# Reading the interface of a minibinder for 8-oxo-dGTP diphosphatase

The starting design is a three-helix, 64-residue minibinder set against a bacterial 8-oxo-dGTP diphosphatase.

Target sequence: MVAAHHLSSPGHVEVAAGLVFHQGRLLITRRPAGTHLGGLWEFPGGKREPHETFEACLQRELREELGIEVEVGPLWCTVQHEYPEVRVQIHFYLCRWRAGEPRALGCAAWKWVDRRTLRRHRFPAADAQLLEQLVQTRKVWESAG

Starting binder sequence: MTRREIFRRLFSAIERLRRIRHKKSERSRRERARLRRKIRRLEKQLVRRGVDEEALPEMIFILL

Structure prediction before any mutation:
Amino acid sequence: MVAAHHLSSPGHVEVAAGLVFHQGRLLITRRPAGTHLGGLWEFPGGKREPHETFEACLQRELREELGIEVEVGPLWCTVQHEYPEVRVQIHFYLCRWRAGEPRALGCAAWKWVDRRTLRRHRFPAADAQLLEQLVQTRKVWESAG
Amino acid sequence: MTRREIFRRLFSAIERLRRIRHKKSERSRRERARLRRKIRRLEKQLVRRGVDEEALPEMIFILL
């Protein structure tokens, strides 16, 4: 018997999100007003396509949303959400900016923030634990430049 | 229509919107607007059937 959801749904959805650092600052993006959770800040990323690695997914999404190139590093954490009819896993990867000036191609705005100012921005409530982990982990903000 | 059937239609609309989210044509812009309206209608139907209204915006956000 193949284990499957007994609820009719897309099943399990895997999302990659980038914690993109450059010179001790973290890249955040803002959703356009008038969309779901519009006006809130988030981390760039998106749904993994079939046969894509998470690295490839993040590189694709960051090019599409912001026009930047990144080096994808280690997994920071995975957050799982249970919703009616679907389970979602969001994999947060540490990334380093490699090239390109960010442009708002798929978001309303973008910003480089430091550790002290991160929590001054409004994020969805689901990000609260991630934000706390980031603020408490001073070493992740440290860079040679 | 059952809640499960409404969710199926919702997921289908979300996937269609995601596939065209970056397309630049006027046709795709109109189709995205149509899909966003459809998603909002389906969302309201689910809330009327007892689905937690706070969960739906986040779910839709993540899936797009």
């Amino acid at each position: 018997m193949v284990a499957a959801h007994h609820l009719s749904s897309p099943g399990h959805v895997e999302v990659a999100a980038g914690l993109v650092f450059h010179q001790g600052r973290l890249l955040i993006t803002r959703r356009p007003a008038g969309t779901h959770l519009g006006g809130l800040w988030e981390f760039p990323g998106g749904k993994r396509e079939p046969h894509e690695t998470f690295e490839a997914c993040l590189q694709r999404e960051l090019r599409e949303e912001l026009g930047i190139e990144v080096e994808v590093g280690p997994l920071w954490c995975t957050v799982q959400h249970e919703y009616p009819e679907v389970r979602v896993q969001i994999h947060f990867y540490l990334c380093r900016w490699r090239a390109g000036e960010p442009r708002a191609l798929g978001c309303a705005a973008w910003k480089w923030v430091d550790r002290r100012t991160l929590r001054r921005h409004r994020f969805p409530a689901a990000d609260a634990q991630l934000l706390e982990q980031l603020v408490q982990t001073r070493k992740v903000w440290e860079s040679a430049g | 229509m059952t809640r499960r059937e409404i969710f199926r239609r919702l997921f289908s609309a979300i996937e269609r919107l995601r596939r065209i989210r970056h397309k630049k044509s006027e046709r795709s812009r109109r189709e995205r607007a149509r899909l966003r309206r459809k998603i909002r209608r389906l969302e309201k139907q689910l809330v009327r059937r007892g689905v937690d209204e706070e969960a739906l915006p986040e779910m839709i956000f993540i899936l797009l």

Helix 1 lies along the target's Pro10 and Pro84 to Val86, and the following loop faces its Glu61 and Glu64. Helix 2 meets the loop around target His36, while helix 3 reaches strand residues including Arg31, Tyr83 and Ile90.

All structures and outcomes here are computed, and none has been tested experimentally. Each design is made from the best so far, the incumbent, and compared with it. Changes always refer to the binder.

## R4D/M59Y

Arg4 in helix 1 grazes target Glu85, and Met59 in helix 3 rests on target Tyr83 and Val86. Do these changes cost any predicted binding?

Yes, a great deal, and no reliable pose emerges. Aspartate may repel Glu85, or tyrosine may be too bulky for the methionine's place.

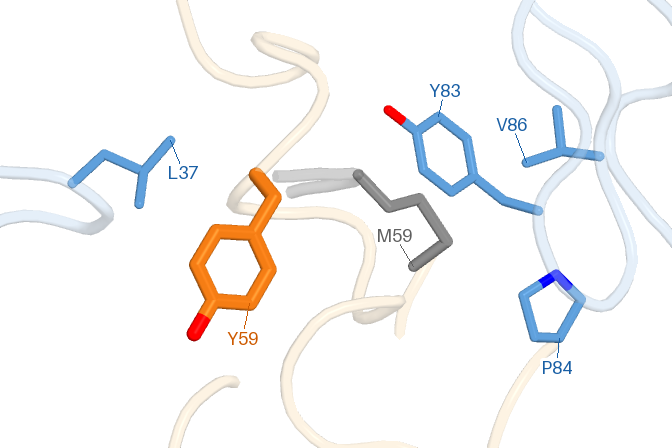
M59Y, laid onto the earlier pose, near target Tyr83 and Val86, with the old side chain gray, the new one orange and target residues blue. In every panel, a dashed line is a polar contact in that particular model; the text goes by what most predictions agree on, which may be fewer bonds.

## R4K/R18Q/R40M

Besides Arg4, this design replaces Arg18, which meets target Lys47 and pairs with Glu49, and Arg40, which hydrogen-bonds to the target's Gly34 backbone. Would that help or hurt the modelled interaction?

It would hurt. Lys4 pairs with target Glu85 and Met40 lies against Thr35 and His36, but Gln18 only brushes Lys47. The pose shifts, drawing binder Phe7 and Phe11 off Glu85, which may outweigh the new contacts.

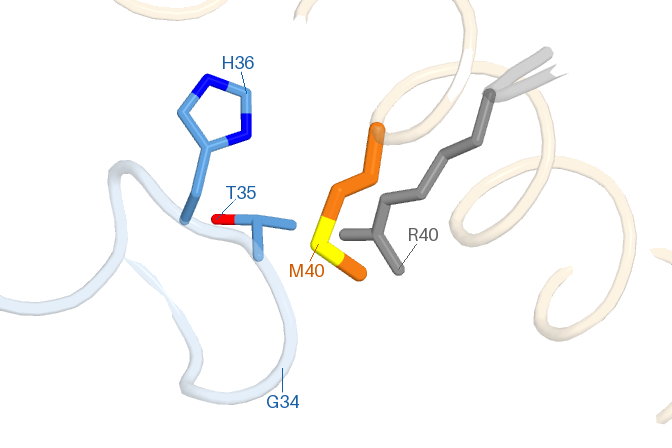
R40M beside target Gly34, Thr35 and His36.

## E5Q/R36Y/P57A

Binder Glu5 and Arg36 have no steady partners, while Pro57 sits against target Leu37. Is this design expected to bind less well than the incumbent?

No, it is predicted to bind better, and becomes the incumbent. Tyr36 settles on target Thr35, Ala57 skims His36 and Leu37, and Gln5 stays uninvolved. The ring's added surface may help, as may removing a proline from helix 3.

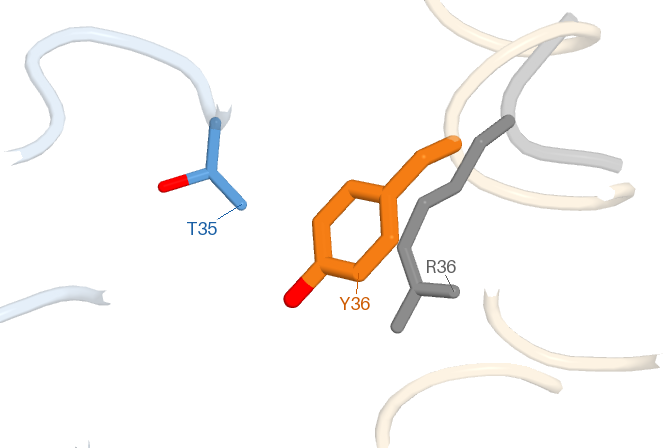
R36Y beside target Thr35.

## F11I/Y36F

Binder Phe11 covers target Pro10, Glu85 and Val86, and Tyr36 touches Thr35. Are these changes predicted to be an improvement?

No, a step backward. Phe36 still reaches target Thr35, but Ile11 retains only Pro10. Isoleucine probably cannot span the two loops that the ring joins.

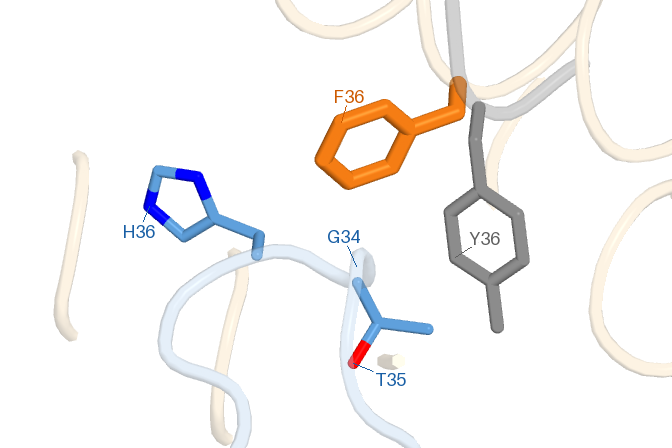
Y36F near target Gly34, Thr35 and His36.

## E15L/R40M/A55K/L63H

Binder Glu15 pairs with target Lys47, Arg40 bonds to the Gly34 backbone, Ala55 touches Tyr83 and Leu63 touches Val13. Is the prediction a gain, a loss or no change?

A large loss, without a dependable pose. Removing a salt bridge and putting polar histidine against valine are both plausible causes, but the four changes cannot be separated.

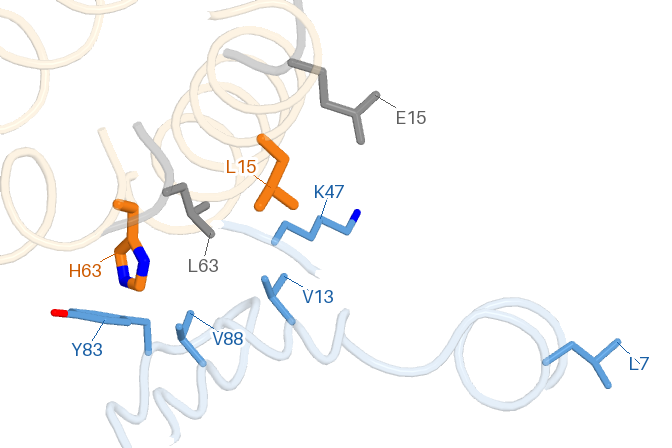
L63H and E15L near target Val13, Lys47 and Val88.

## H22R/R40A/A57S/I62M

Binder His22 leans on target Glu64, Arg40 bonds to Gly34, Ala57 skims His36 and Leu37, and Ile62 nestles against His81, Tyr83 and Ile90. Does replacing them do anything to predicted binding?

Yes, it weakens it. Arg22 pairs with target Glu61, Glu64 and Glu65, but binder Arg21 loses the latter two. Ala40 loses contact and Ser57 remains marginal. Met62 trades target His81 and Ile90 for Pro124, suggesting that branched isoleucine fits better.

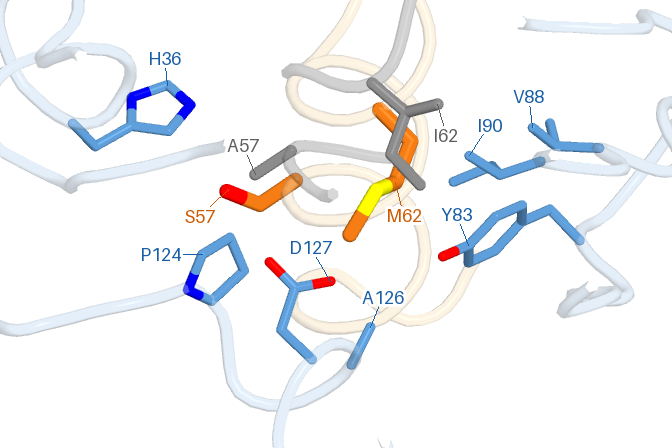
I62M and A57S near target His36, Tyr83, Ile90 and Pro124.

## F7I/F61W

Binder Phe7 lies on target Pro84 and Glu85. Phe61 fits among target Arg31, Leu37, Glu42 and Pro124, with a backbone hydrogen bond to Arg31. Is there a cost in computed binding?

Yes, a large one. Both replacements keep their partners, and Trp61 even adds target Leu40, so the contacts do not explain the loss.

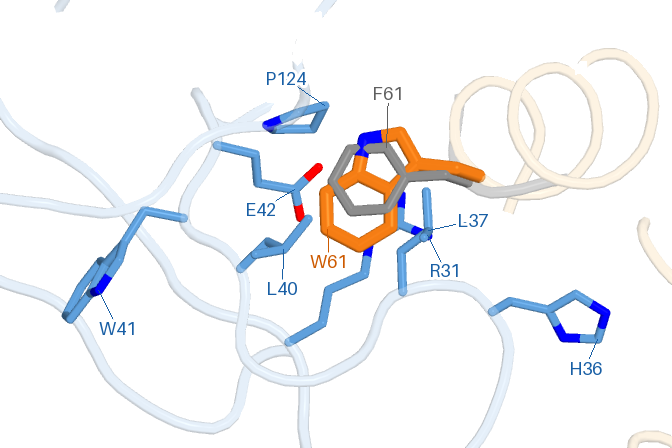
F61W among target Arg31, Leu37, Leu40, Glu42 and Pro124.

## F7Y/F11K/M59S/F61W

Binder Phe7, Phe11 and Met59 together cover target Tyr83 to Val86, and Phe61 sits by Arg31. Would these changes help or hurt in the model?

They would hurt badly, leaving no trustworthy pose. Lysine and serine probably strip away hydrophobic packing around target Val86, though the other changes may contribute.

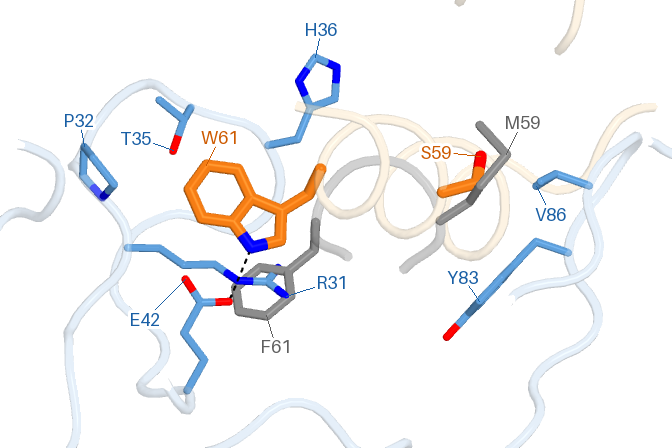
F61W and M59S near target Arg31, Glu42, Tyr83 and Val86.

## R18Y/E58D

In the incumbent, Arg18 bonds to the target's Gly45 backbone and pairs with Glu61 and Glu65. Binder Glu58 touches and hydrogen-bonds to target Tyr83. Would this design be predicted to bind less well?

No, better, and both changes carry forward. Tyr18 lies against target Lys47 and hydrogen-bonds to its backbone and to Glu61. Asp58 still touches Tyr83, without the hydrogen bond. Tyrosine may suit this mixed-charge patch by offering both a packing surface and a hydroxyl. The gain comes despite losing the binder's Glu15 salt bridge and Arg40 hydrogen bond.

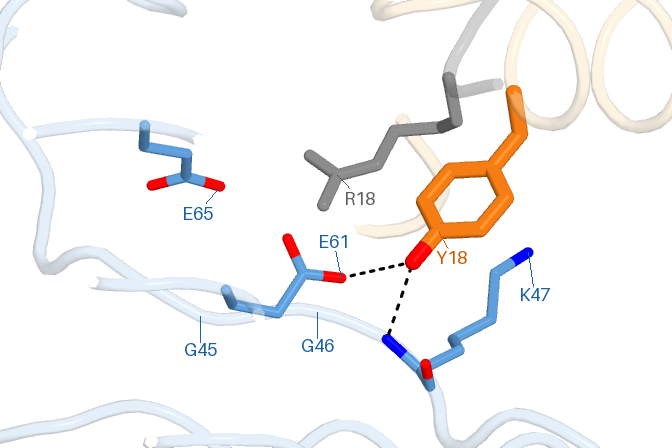
R18Y near target Gly45, Lys47, Glu61 and Glu65.

## R8T/Y36S/M59E/F61D

Binder Arg8 touches target Ser8, Tyr36 touches Thr35, Met59 covers Tyr83 and Val86, and Phe61 sits by Leu37 and Glu42. Does the model see an improvement here?

No, a long step backward, with no convincing pose. Two acids replace hydrophobic side chains, and burying their charges, one near target Glu42, is probably costly.

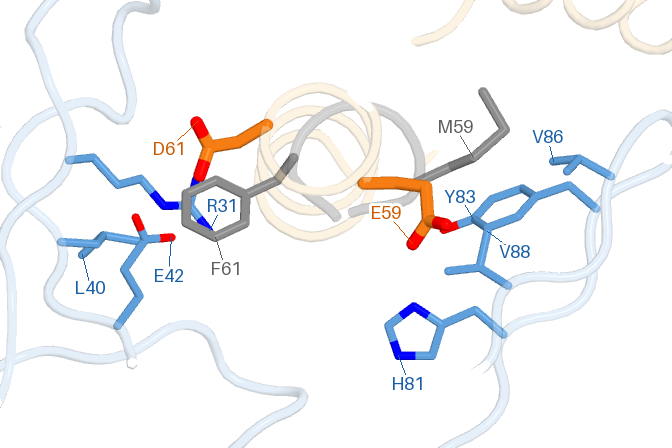
F61D and M59E near target Arg31, Glu42, Tyr83 and Val86.

## R8K/F11K

Binder Arg8 rests on target Ser8, and Phe11 spans Ser9, Pro10, Glu85 and Val86. Should we expect gain, loss or no change?

A heavy predicted loss. Lys8 has no steady partner, and Lys11 offers only a hydrogen bond to the target's Glu85 backbone. That bond seems a poor substitute for the ring's packing.

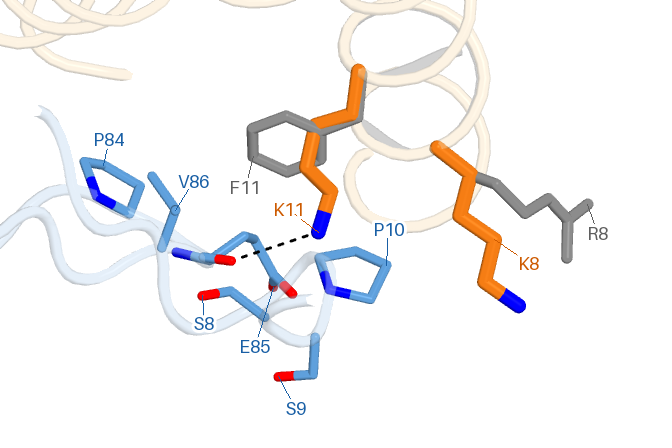
F11K and R8K near target Ser8, Pro10, Glu85 and Val86.

## A55R/M59I/F61D

Binder Ala55 just reaches target Tyr83, Met59 covers Tyr83 and Val86, and Phe61 occupies the site by Arg31. Do these changes affect modelled binding at all?

Yes, they weaken it. Arg55 touches target Tyr83 and Pro84 and pairs with Glu85, while Ile59 keeps the methionine's partners. Asp61 hydrogen-bonds along target Thr35 to Leu37 but abandons Glu42 and Pro124. The pose shifts and both helix 1 phenylalanines lose some packing, which the polar bonds apparently cannot repay.

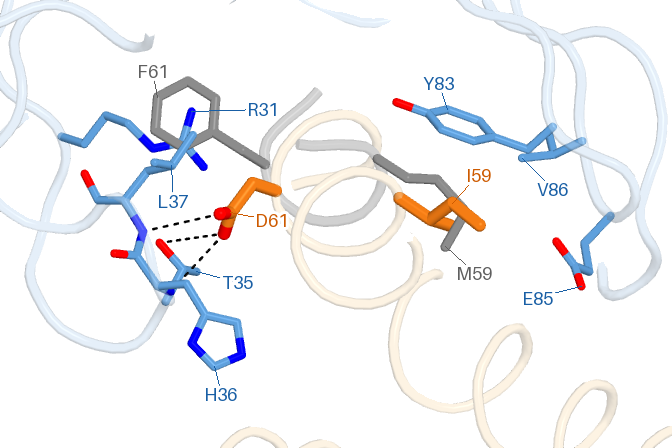
F61D and M59I near target Arg31, Thr35, His36, Leu37, Tyr83 and Val86.

## F7Y/I62S

Binder Phe7 lies on target Pro84 and Glu85, and Ile62 contacts His81, Tyr83, Val88 and Ile90. Does this pair cost us predicted binding?

Yes, binding is expected to fall. Tyr7 keeps only target Glu85 and Ser62 only Val88. Small, polar serine probably leaves a hydrophobic hollow unfilled.

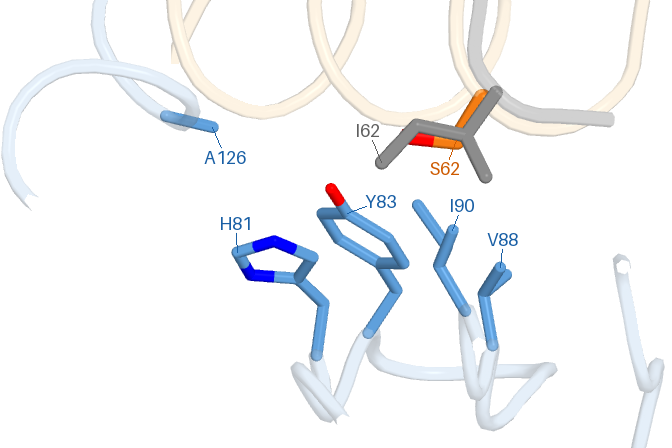
I62S near target His81, Tyr83, Val88 and Ile90.

## R4K/K23R

Neither Arg4 nor the loop residue Lys23 holds a steady target contact in the incumbent. Would swapping them help or hurt the predicted interaction?

Neither, really, so the incumbent stays. Lys4 touches target Glu85 and Arg23 finds no partner. Both keep their charge at the interface's fringe, which may be why little changes.

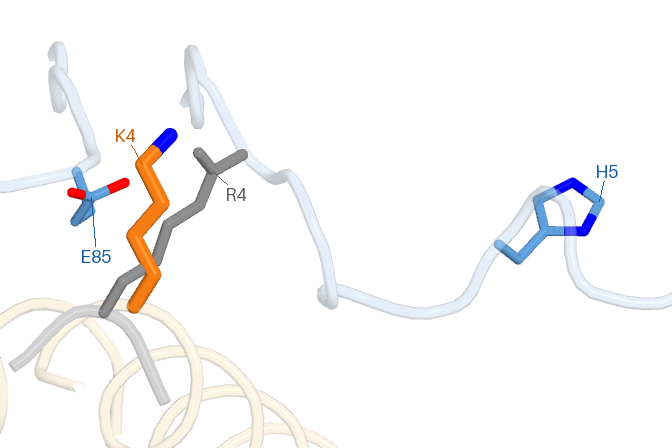
R4K near target His5 and Glu85.

## R4K/R8S/H22R/A55I

Binder Arg4 has no steady partner, Arg8 touches target Ser8, His22 meets Glu64 and Gly106, and Ala55 grazes Tyr83. Would this design bind less well in the model?

No, it is predicted to bind better, and becomes the incumbent. Lys4 brushes target Glu85, while binder Ser8 touches target Leu7 and bonds to the target's Ser8 backbone. Arg22 pairs with target Glu61, Glu64 and Glu65, despite nearby Arg60, and Ile55 covers Tyr83 and Pro84. Charge matching and added packing are plausible reasons, although H22R also appeared in a losing design.

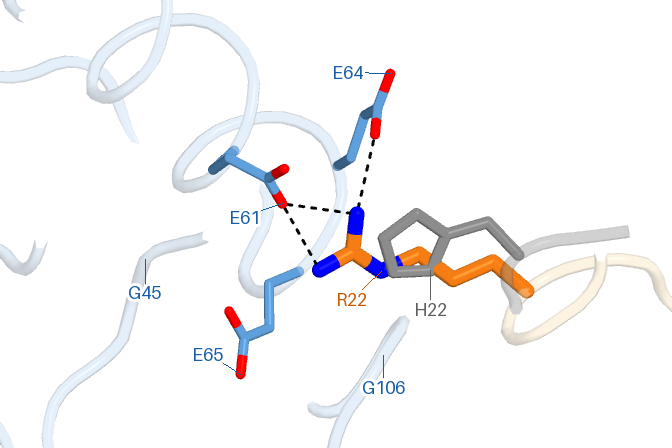
H22R near target Glu61, Glu64, Glu65 and Gly106.

## S8R/S12A

Binder Ser8 contacts target Leu7 and Ser8, while binder Ser12 has no lasting contact. Are these changes a predicted improvement?

No, the result is roughly equal, and they are not kept. Arg8 retains target Leu7 but loses the hydrogen bond, and Ala12 grazes target Ser8. That bond therefore seems unlikely to explain the preceding gain.

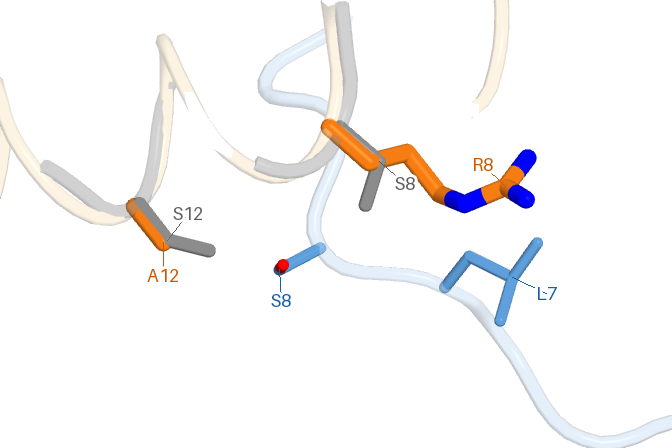
S8R and S12A beside target Leu7 and Ser8.

## F11W/S12A/I60K/L63F

Binder Phe11 covers target Pro10, Glu85 and Val86, Ser12 is free, and Ile60 skims His36. Leu63 touches target Val13 and bonds through its backbone to Lys47. Gain, loss or no change in computed binding?

A large loss. Trp11 leaves target Pro10 and Glu85 for Tyr83 and the Pro84 backbone, and Phe63 adds Val88 but loses the Lys47 bond. Ala12 and Lys60 contribute little contact. Binder Ile55 and Met59 each lose a partner, suggesting that the larger rings crowd the interface.

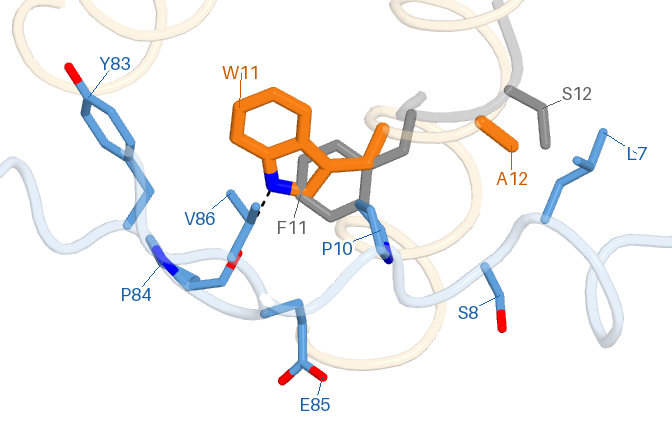
F11W and S12A near target Ser8, Pro10, Tyr83, Pro84 and Val86.

## What this target favors

The best design carries E5Q/R36Y/P57A, R18Y/E58D and R4K/R8S/H22R/A55I. Its modelled interface is confident, and it is predicted to bind far better than the start.

Final binder sequence: MTRKQIFSRLFSAIERLYRIRRKKSERSRRERARLYRKIRRLEKQLVRRGVDEEILADMIFILL

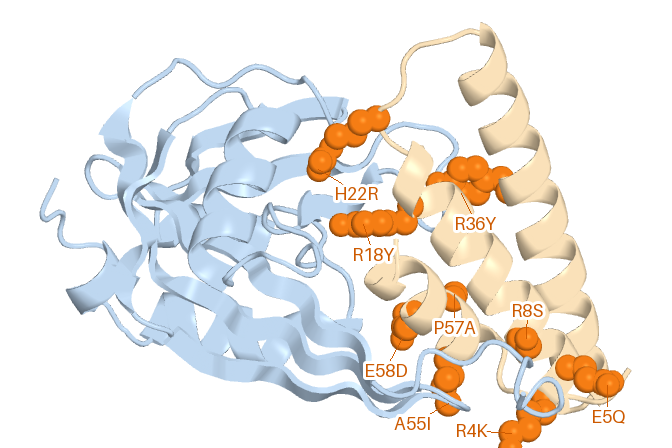
The final complex, with the target pale blue, the binder pale orange and side chains that differ from the start as orange spheres.

The predictions favor keeping the binder's hydrophobic core contacts. Phe7 and Phe11 cover the target's Pro84 to Val86 loop and Pro10, and Met59 covers Tyr83 and Val86. Phe61 fits between target Arg31, Leu37 and Glu42, Ile62 fills the site by His81, Val88 and Ile90, and Leu63 meets Val13. Every design that alters one of these fares worse, although always with other changes present.

Around that core, the predictions favor tyrosine at binder position 18 against target Lys47, an aromatic ring at 36 on Thr35, isoleucine at 55 on Tyr83 and Pro84, and arginine at 22 facing the glutamate cluster. These arrive in groups, so individual credit is uncertain. Binder positions 4, 8, 12 and 23 look tolerant of the mild or polar swaps seen in the neutral designs.

The predictions argue against charged, small polar or oversized side chains in the core, and against trading well-fitted packing for extra hydrogen bonds.